Shaping a nanobody against an Emticicia DUF7683 protein

The starting design is a nanobody modelled with its CDR2 and CDR3 loops against strands and loops of the target, a DUF7683 domain-containing protein from Emticicia. Every structure and outcome here is computed rather than measured.

Target sequence: MEEVQRIIAYYNKESEDLVGEYPINLSLDILNTIFVPSPEDDIHLYFVYEIKENQATVLKKYTNIEFDFSNYSYFLECYNVSS

Starting nanobody: QVQLQESGGGLVQAGGSLRLSCAASERNFENYAMGWFRQGPGKEREFAAAIIVINRRKYYADSVKGRFTISRDNDKNTVYLQMNSLKPDDTAVYYCAALLYKGGLPPRDLEEYDYWGQGTQVTVSS

Co-folded model of the target and the binder:
């Protein structure tokens, strides 16, 4: 994947339906302070990563997202731009 | 290395229901997409449904939307395909497949899937 758009997507916990997404434009340097690559060779964070309260605490410093973990699950996701 | 075992196939009358299961040998599946593909008599293997394990995002072929539901078990490395309102055209060998999902495109392309089960026969009689 040469050119990507990262988003924070959120899903209804009960229905599991996608509710919405926030495009994000954070550098890998910042994202790597928040997420640990898993598997460890995913250094560009292309995989899907769950955002829990500890990641949200840091992400709030860079985004205007109001996290509501009572109702939603949040994920960092990566998609091709030119598709 | 991932090993997949399907179960739950069988013979059912049109309008009936079946639930397929796919048990995976690997317990750490969160980085995978799990898919169901099917091959009817004289046909190519085709996409039916997939789920991204970690966020549970689901994808369906148009031919099964509203009738089939893919899901996963929180406590087990097991994926399910609930098949309702079955039609004779749903007769096929159903294969479970797994793909180490690195984002980008929806996981619908059978050529992207690295691991496959042996398949389970579903036969829908009129």

Numbering runs sequentially along each chain, not by an antibody scheme. The binder's CDR2 faces target Tyr11, Glu16, Val48, Phe75, Glu77 and Tyr79. Its CDR1 and CDR3 rest on target Phe47, and the CDR3 backbone pairs with target Cys78. Each design mutates the parent sequence, the best binder so far.

Binder Arg57 hydrogen-bonds to target Tyr79. Would mutating arginine 57 to tryptophan be worthwhile? No, predicted binding declines sharply. No reliable pose emerges, perhaps because a rigid, neutral ring cannot replace a flexible, charged hydrogen-bond donor.

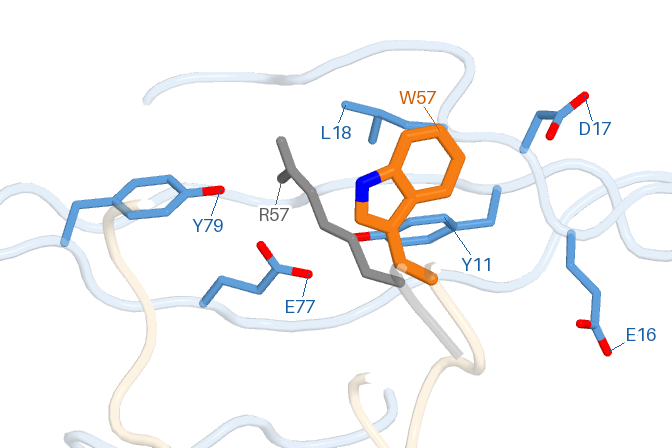
Arginine 57 to tryptophan near target Tyr11, Glu77 and Tyr79, with the old side chain gray, the new orange and target residues blue. Each close-up shows one of several predicted models, with close polar atoms joined by dashes; a bond that most other predictions lack is treated as absent in the text.

Binder Leu105 only grazes target Asn80. Does leucine 105 to glutamine, together with arginine 57 to tryptophan, strengthen the hold? No, predicted binding gets much weaker. The pose is again uncertain, and since Trp57 does this alone, we learn little about Gln105.

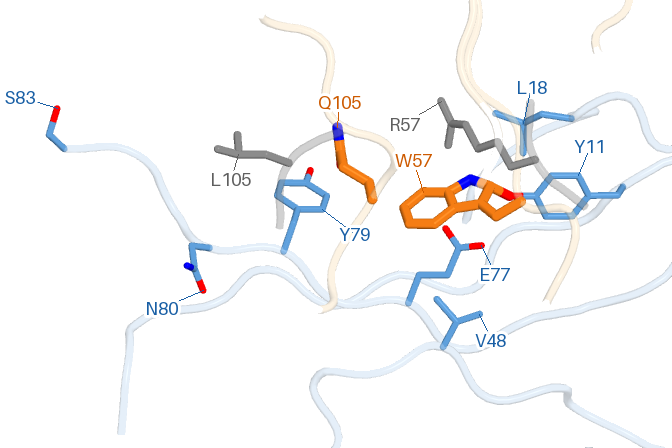
Arginine 57 to tryptophan and leucine 105 to glutamine, with target Tyr79 and Asn80.

Binder Arg56 forms a salt bridge with target Glu16, while Gly104 makes the backbone hydrogen bond to target Cys78. What do arginine 56 to glutamate and glycine 104 to threonine do to the complex? They weaken it in the prediction. Thr104 contacts target Tyr46 and Asn80 but loses the Cys78 bond, and Glu56 puts a negative charge beside Glu16. Either could be responsible.

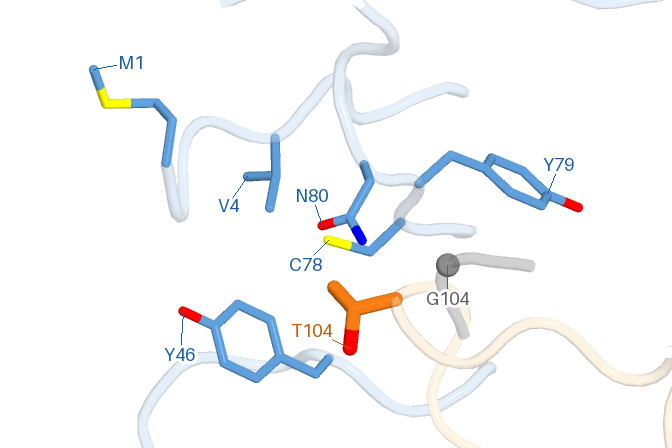
Glycine 104 to threonine, with target Tyr46, Cys78 and Asn80.

Binder Leu100 lies against target Phe47, which Tyr101 just brushes. Would leucine 100 to methionine and tyrosine 101 to threonine be worth keeping? No, predicted binding falls steeply. The binder has no dependable placement. Its fit around Phe47 may be disturbed, though neither mutation can be singled out.

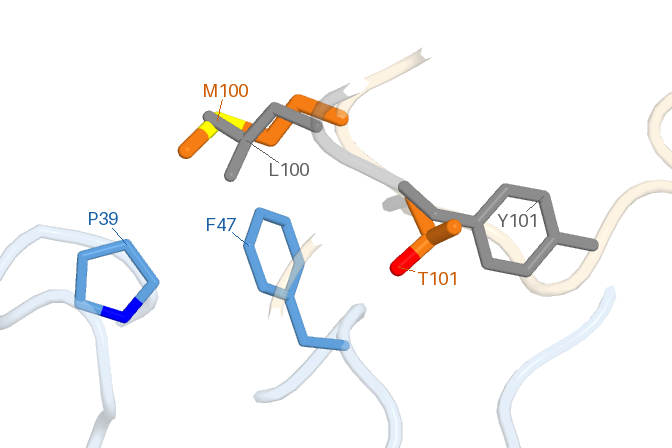
Leucine 100 to methionine and tyrosine 101 to threonine, with target Pro39 and Phe47.

Does tyrosine 101 to lysine alone, at that same light contact with target Phe47, tighten the grip? No, binding is predicted to weaken. The pose is unresolved, and so faint a contact hardly explains why. The aromatic ring may help shape CDR3.

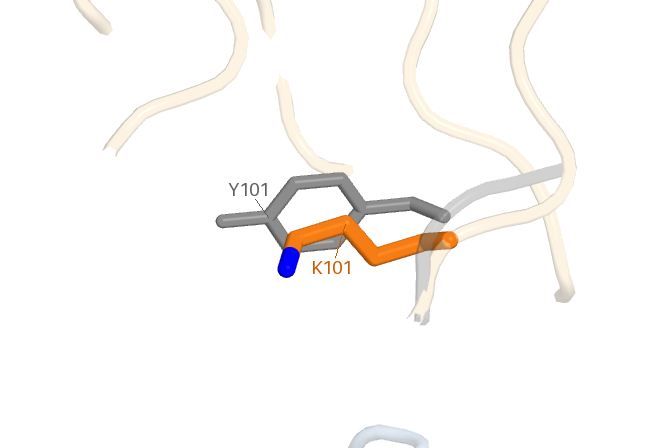
Tyrosine 101 to lysine, with no target residue close enough to draw.

Binder Ile54 sits against target Val48 and Phe75. What does isoleucine 54 to methionine do to the strength of the complex? It strengthens it in the model. Met54 touches the same residues, and its unbranched, flexible chain may settle better on this hydrophobic patch. This design becomes the parent sequence.

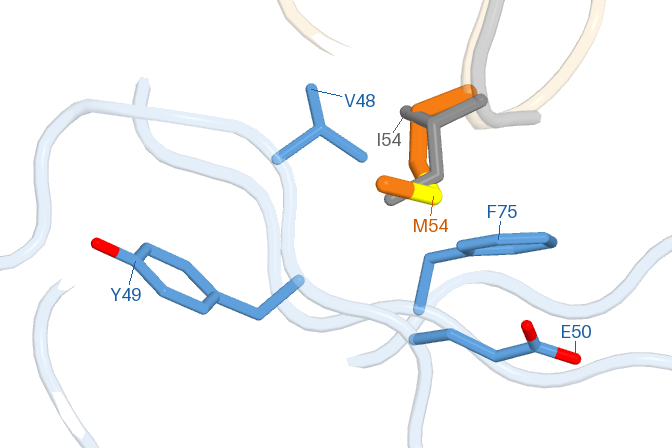
Isoleucine 54 to methionine, with target Val48 and Phe75.

Binder Asn55 hydrogen-bonds to target Tyr11 and Glu77 and contacts Val48 and Phe75. Is asparagine 55 to serine worth adopting? Yes, predicted binding improves. Ser55 gives up Glu77 and Val48 but keeps the Tyr11 bond and the Phe75 contact, while binder Arg57 now reaches target Leu18. The smaller side chain may let the loop seat more closely. Ser55 joins Met54 in the parent sequence.

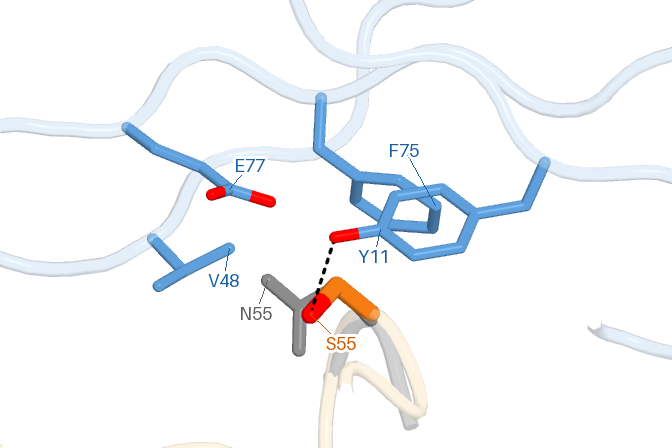
Asparagine 55 to serine, with target Tyr11, Phe75 and Glu77.

Binder Arg56 still pairs with target Glu16, and the Gly104 backbone now bonds to target Cys78 and Asn80. Do arginine 56 to serine and glycine 104 to leucine strengthen the hold? Yes, predicted binding is stronger. Leu104 keeps the backbone bonds and adds side-chain contact with Tyr46 and Asn80. Ser56 scarcely meets the target, but binder Arg72, in the framework, takes over the Glu16 salt bridge. Binder Lys58 also pairs with target Asp17, and Tyr101 reaches target Val48. Better packing and rearranged charge pairs may both contribute, so neither mutation gets sole credit. Both enter the parent sequence.

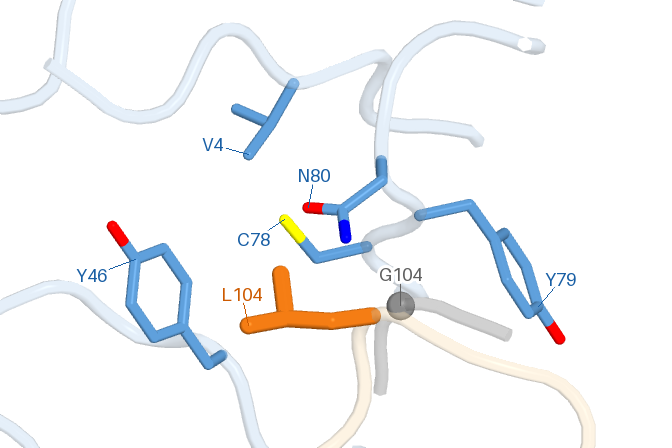
Glycine 104 to leucine, with target Tyr46, Cys78 and Asn80.

Binder Gly103 skims target Tyr46 and Cys78. How does glycine 103 to lysine affect the complex? It greatly weakens the predicted binding. Lys103 gains contacts with target Val4, Tyr46 and Asn80, but Leu104 loses its Tyr46 contact and Asn80 backbone bond, and the Lys58 salt bridge disappears. The long side chain seems to displace its neighbour.

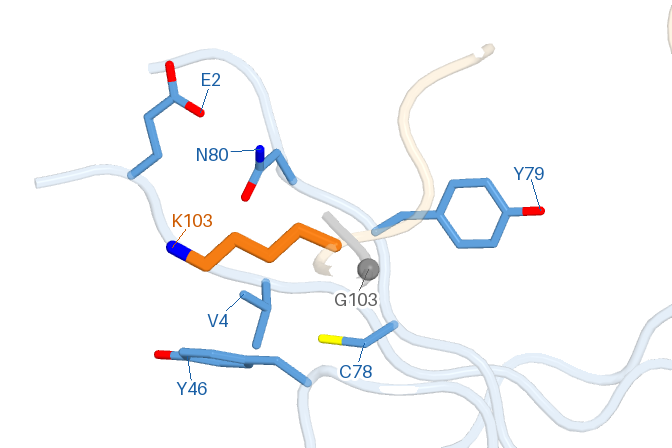
Glycine 103 to lysine, with target Val4, Tyr46 and Asn80.

Binder Tyr59 is only marginally in contact with target Tyr79. Would tyrosine 59 to methionine be worth keeping? No, predicted binding declines. Met59 finds no lasting partner. CDR3 gains contacts with target Tyr46, but the Leu104 backbone bonds and the Lys58 salt bridge go, suggesting that the ring steadies the wider interface.

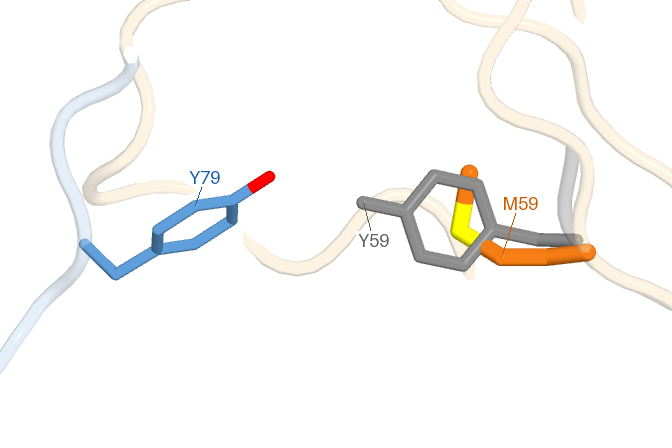
Tyrosine 59 to methionine, with target Tyr79.

In the parent sequence, Arg57 now hydrogen-bonds to target Tyr11 and Tyr79, lies along Leu18 and forms salt bridges with Glu21 and Glu77. Does arginine 57 to serine strengthen the hold? No, predicted binding gets far weaker, with no trustworthy pose. Like tryptophan, serine lacks the positive charge and long, flexible reach that this acidic site appears to need.

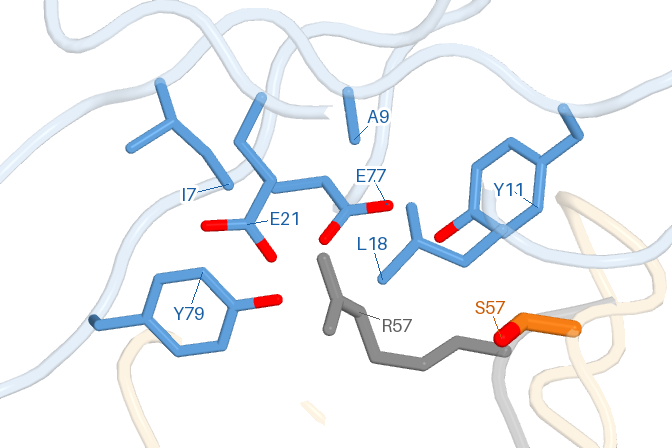
Arginine 57 to serine, with target Tyr11, Glu21, Glu77 and Tyr79.

Binder Leu104 nestles against target Tyr46 and Asn80, with backbone bonds to Cys78 and Asn80. What does leucine 104 to tryptophan do to the complex? It weakens it, by prediction. Trp104 keeps the side-chain contacts but loses the backbone bonds, and binder Gly103 pairs with Cys78 instead. The bulky ring probably shifts the loop along the target strand.

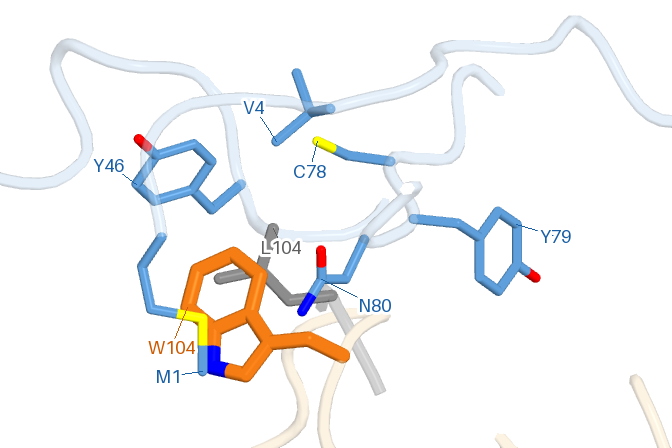
Leucine 104 to tryptophan, with target Tyr46, Cys78 and Asn80.

Would glycine 103 to arginine, where the binder lightly meets target Tyr46 and Cys78, be worth adopting? No, predicted binding drops a long way. Arg103 hydrogen-bonds to Tyr46 and Asn80 and reaches target Val4, yet Leu104 again loses Tyr46. As with lysine, new contacts seem not to repay the crowding or the loss of glycine's flexibility.

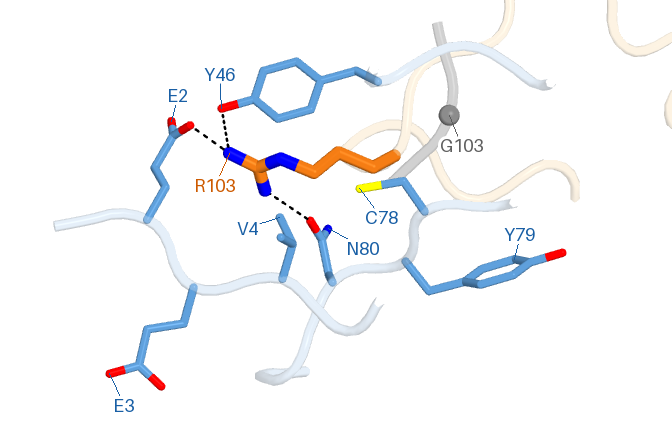
Glycine 103 to arginine, with target Val4, Tyr46 and Asn80.

Binder Ser55 hydrogen-bonds to target Tyr11 and touches Phe75. Does serine 55 to alanine improve the grip? No, predicted binding is weaker. Ala55 still contacts both rings but has no hydroxyl, so the missing hydrogen bond is the likely cost.

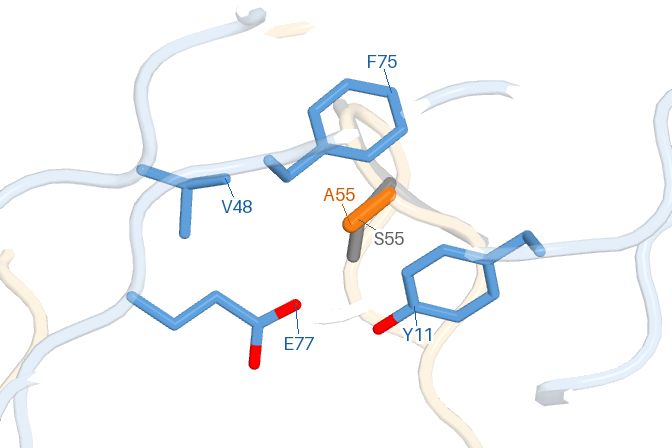
Serine 55 to alanine, with target Tyr11 and Phe75.

Binder Met54 covers target Val48 and Phe75, next to the bond between Ser55 and target Tyr11. What do methionine 54 to isoleucine and serine 55 to tyrosine do to the complex? They are predicted to weaken it greatly, leaving no clear pose. Isoleucine was already the less favored choice, and tyrosine may be too large for its site, but their shares cannot be separated.

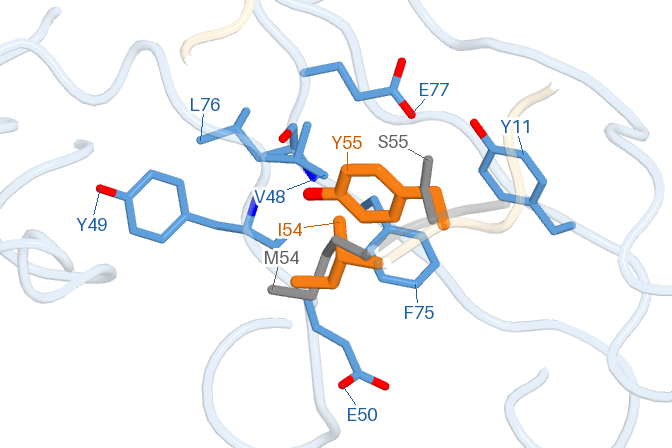
Serine 55 to tyrosine and methionine 54 to isoleucine, laid onto the earlier design's pose, with target Tyr11, Val48 and Phe75.

Binder Lys102 leans on target Phe47. Would lysine 102 to valine be worth keeping? No, predicted binding declines. Val102 also touches Phe47, so the contacts leave the result unexplained.

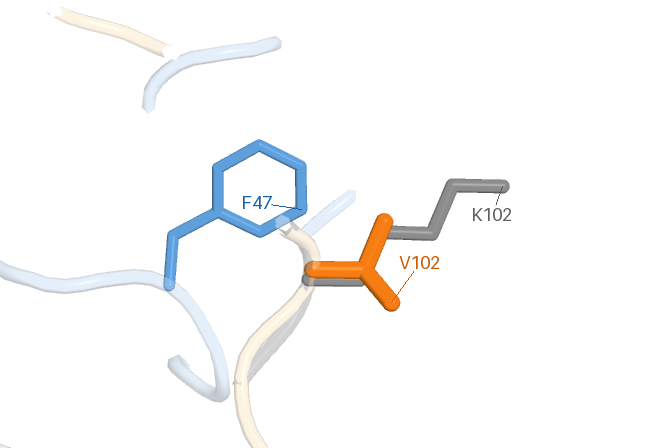
Lysine 102 to valine, with target Phe47.

The best design overall carries Met54, Ser55, Ser56 and Leu104. It has a confidently modelled interface and is predicted to bind far better than the starting design.

Final nanobody: QVQLQESGGGLVQAGGSLRLSCAASERNFENYAMGWFRQGPGKEREFAAAIIVMSSRKYYADSVKGRFTISRDNDKNTVYLQMNSLKPDDTAVYYCAALLYKGLLPPRDLEEYDYWGQGTQVTVSS

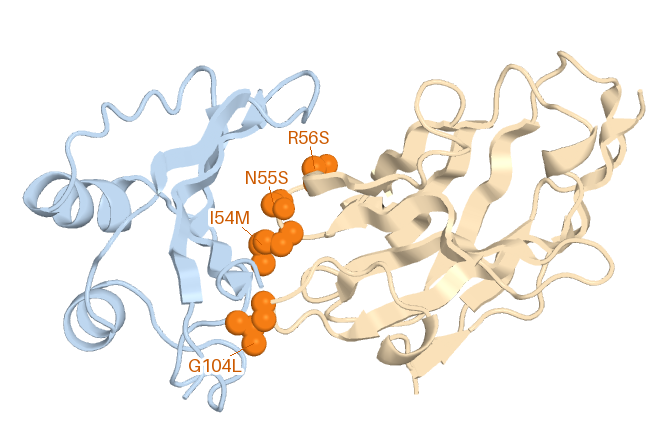
The final complex, with the target pale blue, the binder pale orange and side chains that differ from the start as orange spheres.

In CDR2, the predictions favor flexible, hydrophobic Met54 on target Val48 and Phe75, a small hydroxyl at binder position 55 for target Tyr11, and Arg57 among target Tyr11, Glu21, Glu77 and Tyr79. Binder Lys58 and framework Arg72 meet target Asp17 and Glu16, leaving room for a neutral residue at position 56. In CDR3, they favor Leu100, Tyr101 and Lys102 around target Phe47 and Val48, then Gly103, then a medium-sized hydrophobic residue at 104 that contacts target Tyr46 while its backbone pairs with Cys78 and Asn80.

The predictions argue against replacing binder Arg57, placing long basic side chains at 103 or a bulky ring at 104, and removing the tyrosines at 59 and 101, however light their contacts look. Acid at 56 and bulk at 55 are also suspect, though each appears only alongside another mutation.